# Designing a minibinder against a Moorella DUF4258 protein

The target is a DUF4258 domain-containing protein from Moorella.

Target sequence: MILKSFSALRPLIFKVIPHAIERFRERVDPGMSDEQIADFLFEAWKEARPLGRYVKGGGRYAGRGVVFGVERRGGVTTVVTVHGREDEFIWNRQTFRRAAARGVLRWR

Starting binder: MTLFQKLNPLMFRLYNEKVELRARGVSEEEARREIRRRAREAFREIGIAPDDEALAMDMVEEVLSA

Predicted starting complex, target first:
Amino acid sequence: MILKSFSALRPLIFKVIPHAIERFRERVDPGMSDEQIADFLFEAWKEARPLGRYVKGGGRYAGRGVVFGVERRGGVTTVVTVHGREDEFIWNRQTFRRAAARGVLRWR
Amino acid sequence: MTLFQKLNPLMFRLYNEKVELRARGVSEEEARREIRRRAREAFREIGIAPDDEALAMDMVEEVLSA
Repeated sequence: MILKSFSALRPLIFKVIPHAIERFRERVDPGMSDEQIADFLFEAWKEARPLGRYVKGGGRYAGRGVVFGVERRGGVTTVVTVHGREDEFIWNRQTFRRAAARGVLRWR
Repeated sequence: MTLFQKLNPLMFRLYNEKVELRARGVSEEEARREIRRRAREAFREIGIAPDDEALAMDMVEEVLSA
């Protein structure tokens, strides 16, 4: 089974749908080609961590500074959307958590 | 505005609304249910796209746990 250690190629069990590519350009980097985006998201997936708890119908992950939505079905992993940059997501949650810890939550 | 810039003020608003419901004697379970309902209405008002709704609701769940 030496062929399974050959990791130079994006596997057929990982897919990125056109909508996710569109969202990536819109929210992350408008200058990347479809193939560049797909390769980026595969690399991001390899080191991705889940965000929060699983919800019905899919999961959310962060990797390589991007927050994205994944559906896993029949051994196939599909990136179905890209939500945005992780640093904006983290800033938002930290701001809320600091306010919550002080018992006063306001947005100006 | 980015997705997260739209969601941030909503999260603060929903938390404060939950606090008010609880202060008026609404049970935790009923307050969570009502805040989820309000969140979904607000998503439509502020233009949260369908593909972002699951993430937005997870953020609401984090608010409800605070």

All structures and binding outcomes here are computed predictions, not measurements.

## The binder's aspartates and helix 1

Round 1. What does N8→D/D51→P do to the starting binder, our first working design?

Result: The variant is a far poorer predicted binder, with no reliable placement on the target. Originally, N8 in binder helix 1 rests against target N92, while D51 in helix 3 hydrogen-bonds to target H19 and T81 and forms a salt bridge with R23. Proline cannot supply these polar interactions, a plausible cost, though either replacement could contribute.

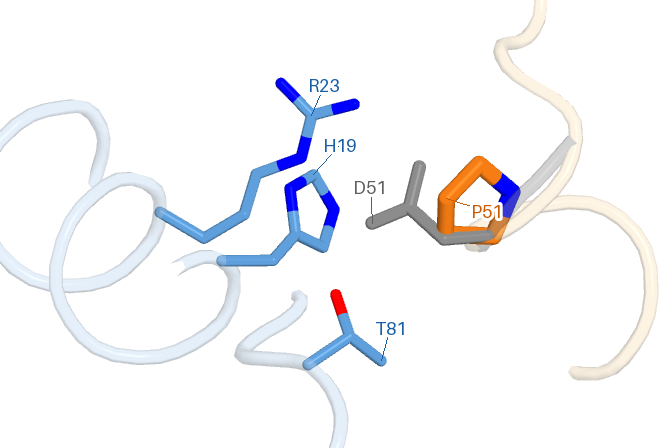
D51→P is overlaid on the earlier pose near target H19, R23 and T81, with the old side chain gray, the new one orange and target residues blue. The close-ups each come from a single predicted structure, whose polar contacts are dashed; only those that persist from model to model count as bonds in the text.

Round 2. How does the binder fare with P9→R/D52→M?

Result: It becomes a much poorer predicted binder, and its position is uncertain. Binder P9 only grazes target W107, but D52 in helix 3 pairs with target R27 and hydrogen-bonds to H83. Uncharged methionine probably leaves that arginine without a partner.

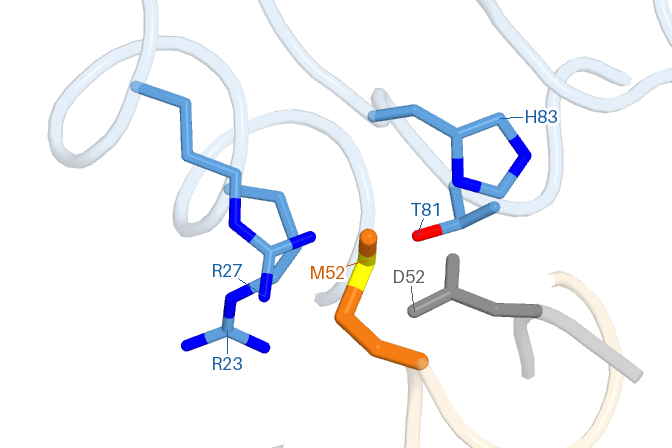
D52→M is shown with target R23, R27, T81 and H83.

Round 3. What if the neighboring aspartates change together, as D51→Y/D52→Q?

Result: This is a far poorer predicted binder, lacking a dependable bound structure. Tyrosine and glutamine can both form hydrogen bonds, but neither carries the charge that the aspartates offer target R23 and R27. Polarity alone seems insufficient for this patch.

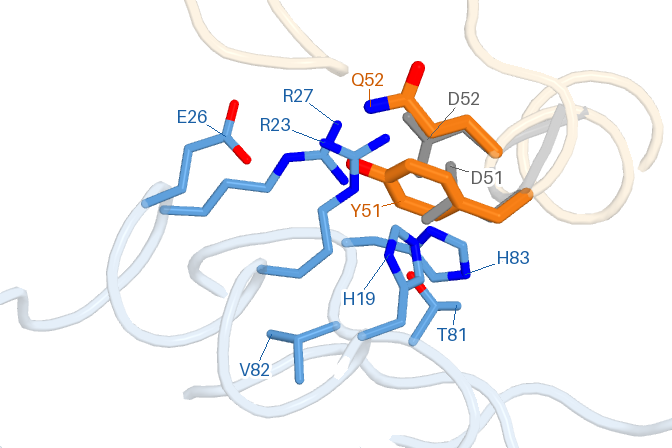
D51→Y/D52→Q is overlaid on the earlier pose near target H19, R23, R27, T81 and H83.

Round 4. What follows from L7→H/A54→W, in binder helices 1 and 3?

Result: The pair makes a much poorer predicted binder that cannot be placed with confidence. Binder L7 has no consistent target contact, and A54 only brushes target V55 and R60, so lost contacts explain little. Tryptophan may crowd the interface, or histidine may disturb the binder's own packing.

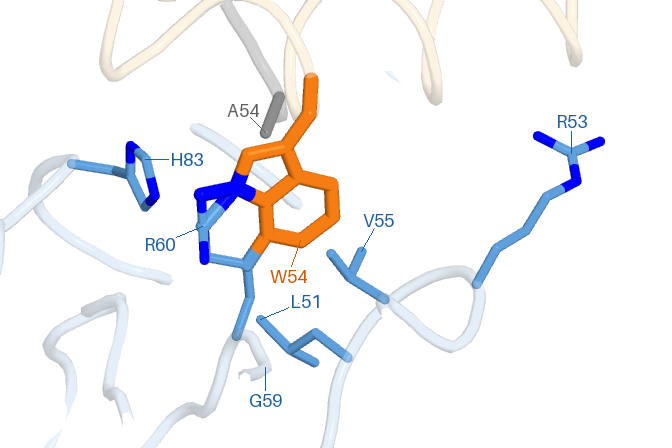
A54→W is shown with target L51, R53, V55, R60 and H83.

Round 5. How does D52→W/D58→Q, within binder helix 3, compare with the working design?

Result: It is a poorer predicted binder by a wide margin, with no clear binding geometry. Binder D52 gives up the charge that pairs with target R27, and D58 had been lightly touching target R53, V55 and R60. Removing acids probably makes the helix a worse match for this arginine-rich surface.

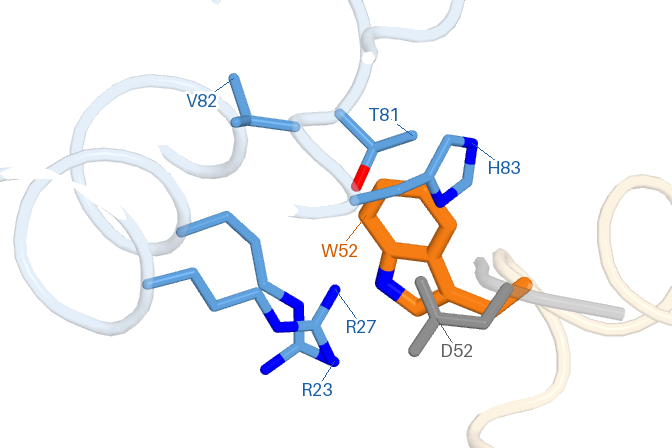
D52→W is overlaid on the earlier pose near target R23, R27 and H83.

Round 6. What is the effect of F12→Y/D52→G?

Result: A far poorer predicted binder emerges, its placement unresolved. F12 in binder helix 1 had been nestled among target T95, F96, A99, L105, R106 and W107, and tyrosine keeps its ring while adding a hydroxyl. Glycine removes the acid facing target R27 and may loosen helix 3. That is the more drastic chemical change, but this round cannot separate the two.

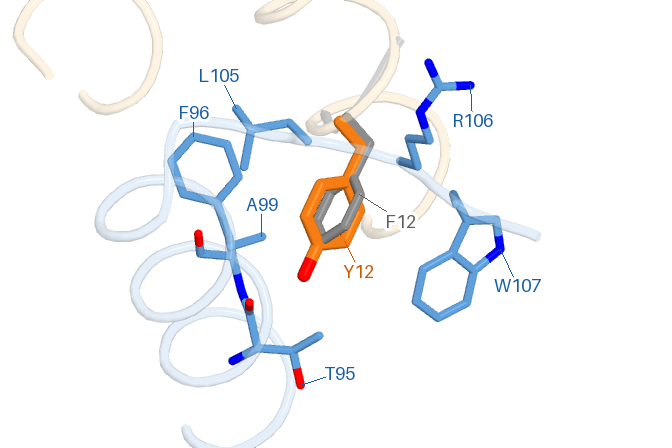
F12→Y is overlaid on the earlier pose near target T95, F96, A99, L105 and W107.

## Along the target helix and its neighboring patches

Round 7. Where does F4→L/V63→T leave the binder?

Result: It is a poorer predicted binder, without a trustworthy pose. F4 in binder helix 1 lies against target H83, G84, E88 and F89, with a backbone hydrogen bond to N92, and V63 in helix 3 touches target F96. Leucine may cover the first patch less well than a flat ring, and threonine's hydroxyl may be ill suited to the second.

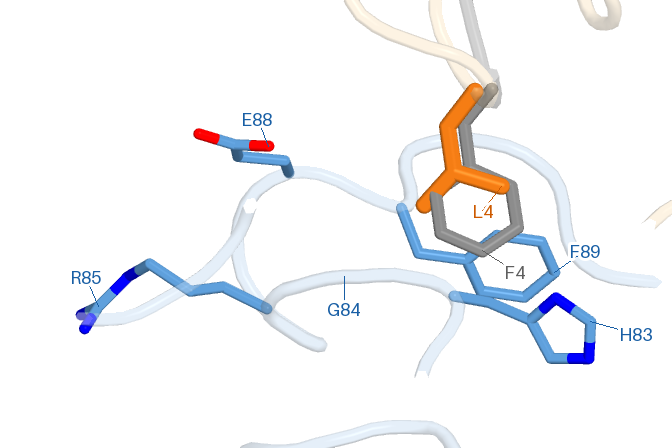
F4→L is shown with target H83, G84, R85, E88 and F89.

Round 8. What happens with E62→Y/A66→E, near the binder's C terminus?

Result: These replacements yield a poorer predicted binder whose new contacts are uncertain. Binder E62 had formed salt bridges with target R93 and R97, and the terminal A66 had rested on target F96. The acid thus moves from a site beside arginines to one beside a nonpolar ring, probably a bad exchange.

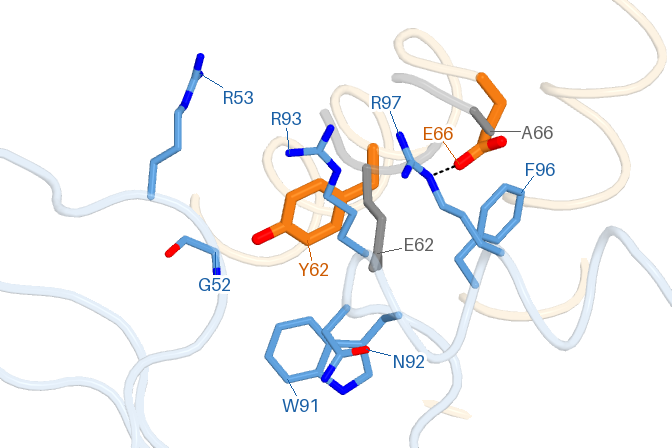
E62→Y/A66→E is shown with target R53, R93, F96 and R97.

Round 9. Does N8→R/D51→Y change the prediction?

Result: The design is a much poorer predicted binder and finds no convincing position. Tyrosine cannot reproduce the salt bridge from binder D51 to target R23. Arginine, replacing the asparagine beside target N92, also brings positive charge toward an already basic surface, so both changes may hurt.

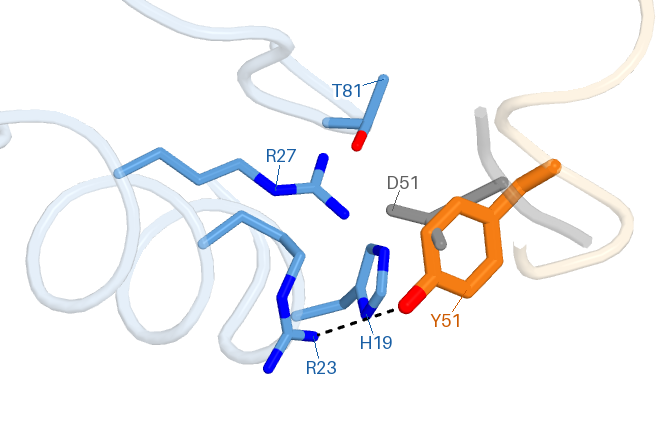
D51→Y is shown with target H19, R23, R27 and T81.

Round 10. What comes of D58→E/M59→E in binder helix 3?

Result: The variant is a better predicted binder and becomes the working design. Where binder D58 only skimmed the target, the longer E58 meets target G52 and hydrogen-bonds to the backbone of R53. Binder E59 keeps methionine's contact with target F89 and adds packing and a salt bridge with R93.

Elsewhere, binder M11, A54 and L55 gain contacts with target F96, R60 and V67, respectively. Glutamate plausibly suits this stretch because its methylene groups can pack while its tip reaches polar partners, although neither replacement is tested alone.

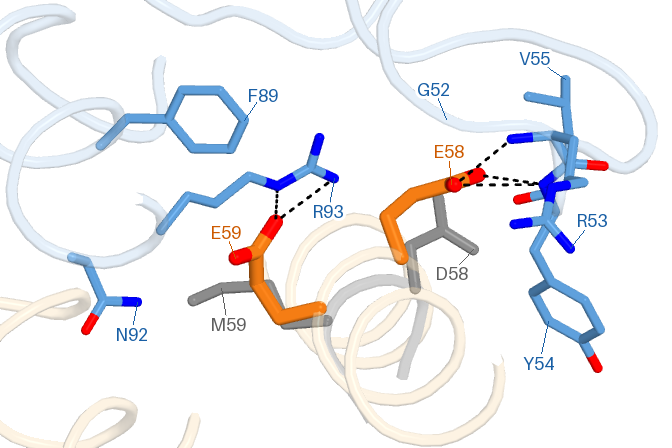
D58→E/M59→E is shown with target G52, R53, F89 and R93.

Round 11. With E58 and E59 carried forward, how does the binder respond to D52→T/L55→I?

Result: It turns into a far poorer predicted binder with no well-defined pose. Threonine lacks the charge that binder D52 presents to target R27. Binder L55 had fitted against target R60, V67 and H83, and isoleucine, branching closer to the backbone, may fit differently. Both new residues are β-branched, which could also strain helix 3.

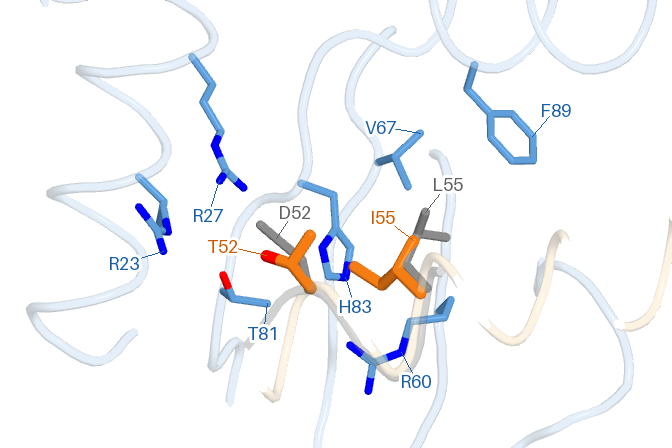
D52→T/L55→I is overlaid on the earlier pose near target R27, R60, V67 and H83.

Round 12. What would you expect from F12→Y/D51→E?

Result: Against the working design, this is a much poorer predicted binder, and its docking is uncertain. Before the change, binder F12 contacts target T95, F96 and A99, while D51 engages target H19, R23 and T81. Glutamate preserves the charge, so if binder position 51 is responsible, side-chain length probably matters there too.

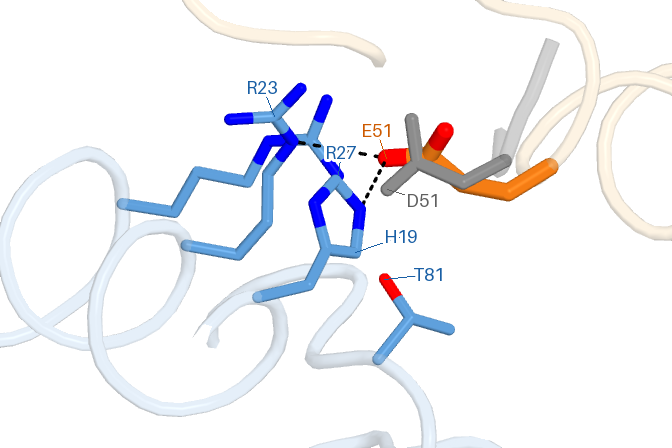
D51→E is shown with target H19, R23, R27 and T81.

Round 13. How does D52→G/E58→Q turn out?

Result: The outcome is a far poorer predicted binder, with no dependable model of its contacts. Glutamine could in principle keep the hydrogen bond from binder E58 to the backbone of target R53, but glycine has no side chain to offer target R27 or H83. Losing binder D52 is a likely cause, perhaps compounded by removing another negative charge.

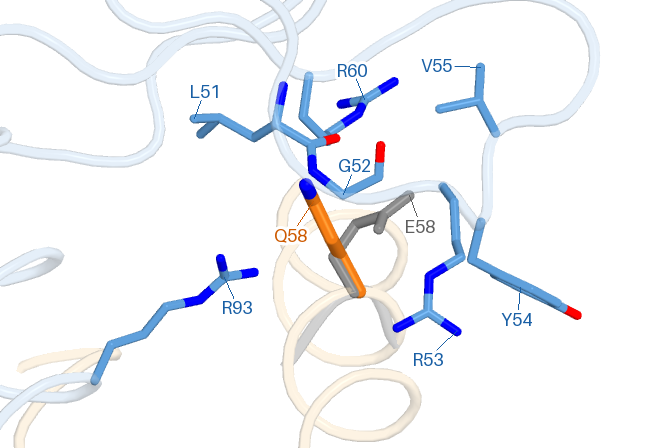
E58→Q is overlaid on the earlier pose near target G52, R53, R60 and R93.

## Around the target's aromatic residues

Round 14. What does N8→L/F12→Y do in binder helix 1?

Result: It gives a far better predicted binder, which takes over as the working design. Binder N8 had packed against and hydrogen-bonded to target N92. L8 gives up that hydrogen bonding but spreads across target W91, N92, T95, F96 and W107. Binder Y12 retains target F96 and A99, leaves T95, and reaches L105 and W107, while binder L55 gains target F89.

Fuller coverage of this largely hydrophobic patch probably explains the gain, which belongs to the pair. Since binder Y12 is accommodated here, the losses in rounds 6 and 12 more likely reflect the aspartate replacements.

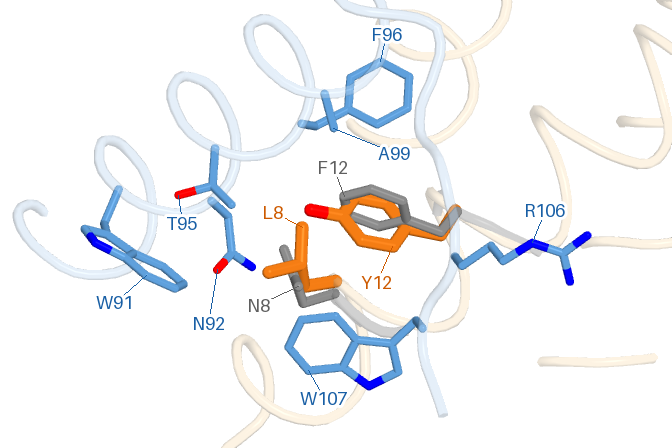
N8→L/F12→Y is shown with target W91, N92, T95, F96, A99 and W107.

Round 15. With L8 and Y12 also in the binder, what difference does Q5→R/L55→M make?

Result: The variant is a comparable predicted binder, so the working design stays. Binder Q5 had no regular partner, whereas R5 leans on target W91. Binder M55 keeps leucine's contacts with target R60, H83 and F89, trading target V67 for L51. Binder F4 also picks up target V67 and N92, and binder E62 picks up target F96. These added contacts bring no clear predicted benefit.

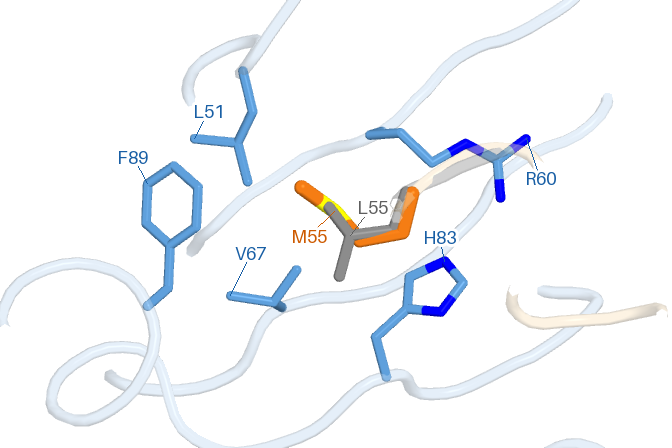
L55→M is shown with target L51, R60, V67, H83 and F89.

Round 16. How does the working design take Y12→S/E62→Y?

Result: A much poorer predicted binder results, with no secure placement. Serine is too small to span target F96, A99, L105 and W107 as binder Y12 does, and tyrosine cannot replace the salt bridges from binder E62 to target R93 and R97. Either loss could account for the decline.

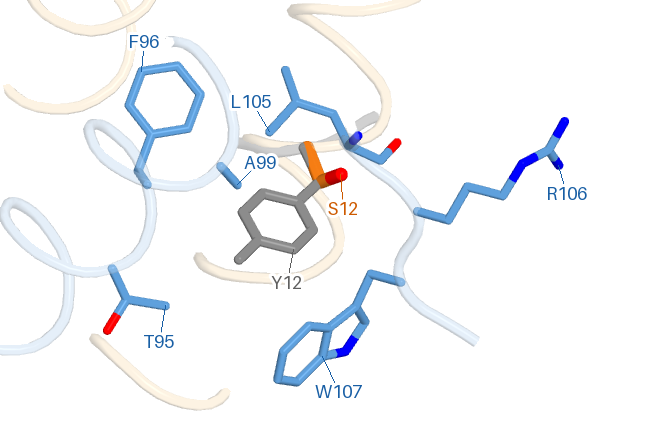
Y12→S is overlaid on the earlier pose near target F96, A99, L105 and W107.

Round 17. What about D51→N/V63→A, both in binder helix 3?

Result: Together they make a far poorer predicted binder whose bound arrangement is unclear. Asparagine is about the size of binder D51 and might still hydrogen-bond to target H19 and T81, but it has no charge for R23. Alanine shortens the side chain that meets target F96. Lost charge, lost packing or both may be responsible.

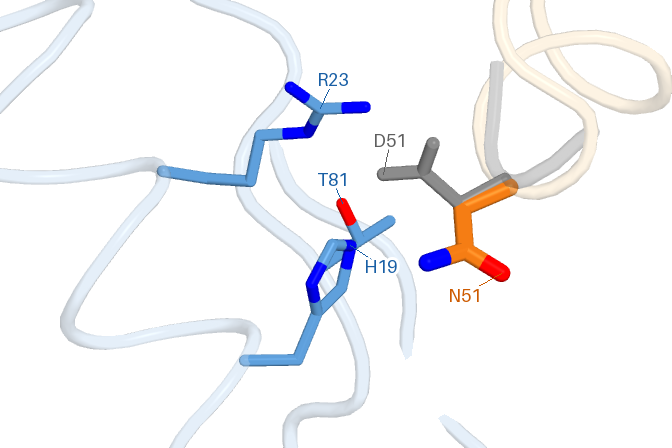
D51→N is overlaid on the earlier pose near target H19, R23 and T81.

Round 18. Where does M11→S/A66→Y lead?

Result: It leads to a much poorer predicted binder. S11 in binder helix 1 still touches target F96, as methionine did. Binder Y66 keeps alanine's contact with target F96, adds R97 and A100, and hydrogen-bonds to R97, while binder L55 loses target F89. These contacts do not explain so large a drop.

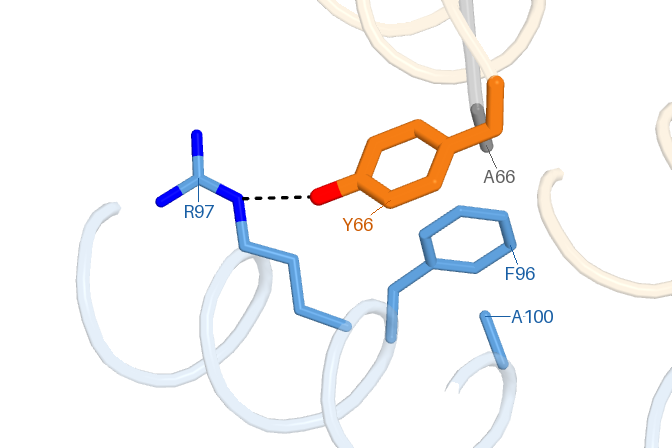
A66→Y is shown with target F96, R97 and A100.

## The whole interface

The best design overall carries N8→L/F12→Y/D58→E/M59→E, from rounds 10 and 14. It is a far better predicted binder than the start, with a confidently modelled interface.

Final binder: MTLFQKLLPLMYRLYNEKVELRARGVSEEEARREIRRRAREAFREIGIAPDDEALAMEEVEEVLSA

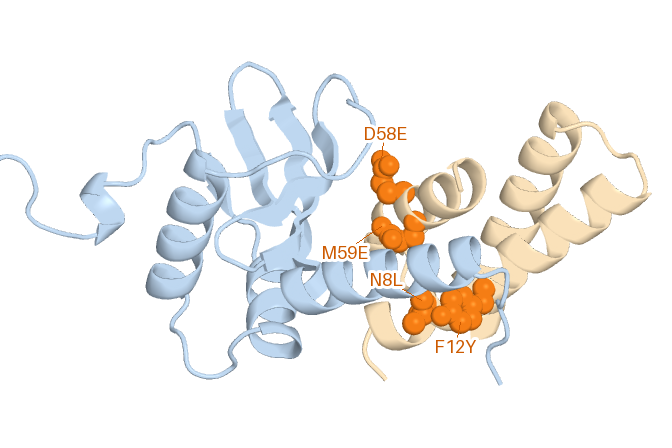
The final complex shows the target in pale blue and the binder in pale orange, with side chains changed from the start as orange spheres.

The predictions favor a binder that covers the target's aromatic surface with helix 1. Binder F4 supplies a ring beside target H83 and F89, while nonpolar L8 and aromatic Y12 together cover the region around target W91, F96, L105 and W107. Binder M11, Y15, V63 and A66 also gather around target F96. At binder position 55, facing target R60, H83 and F89, leucine fits and methionine appears tolerated.

On helix 3, the predictions favor acids. Binder D51 serves target H19, R23 and T81, and binder D52 serves target R27 and H83. Every variant altering either aspartate is a far poorer predicted binder, even with glutamate or asparagine at 51, although each carries a second replacement. Glutamates are favored at binder positions 58, 59 and 62, reaching the target's G52 loop, R93 and R97.

With the same caution about paired changes, the predictions argue against neutralizing these acids, shrinking the side chains at binder positions 4, 11, 12 and 63, or putting large residues in place of binder A54 and A66.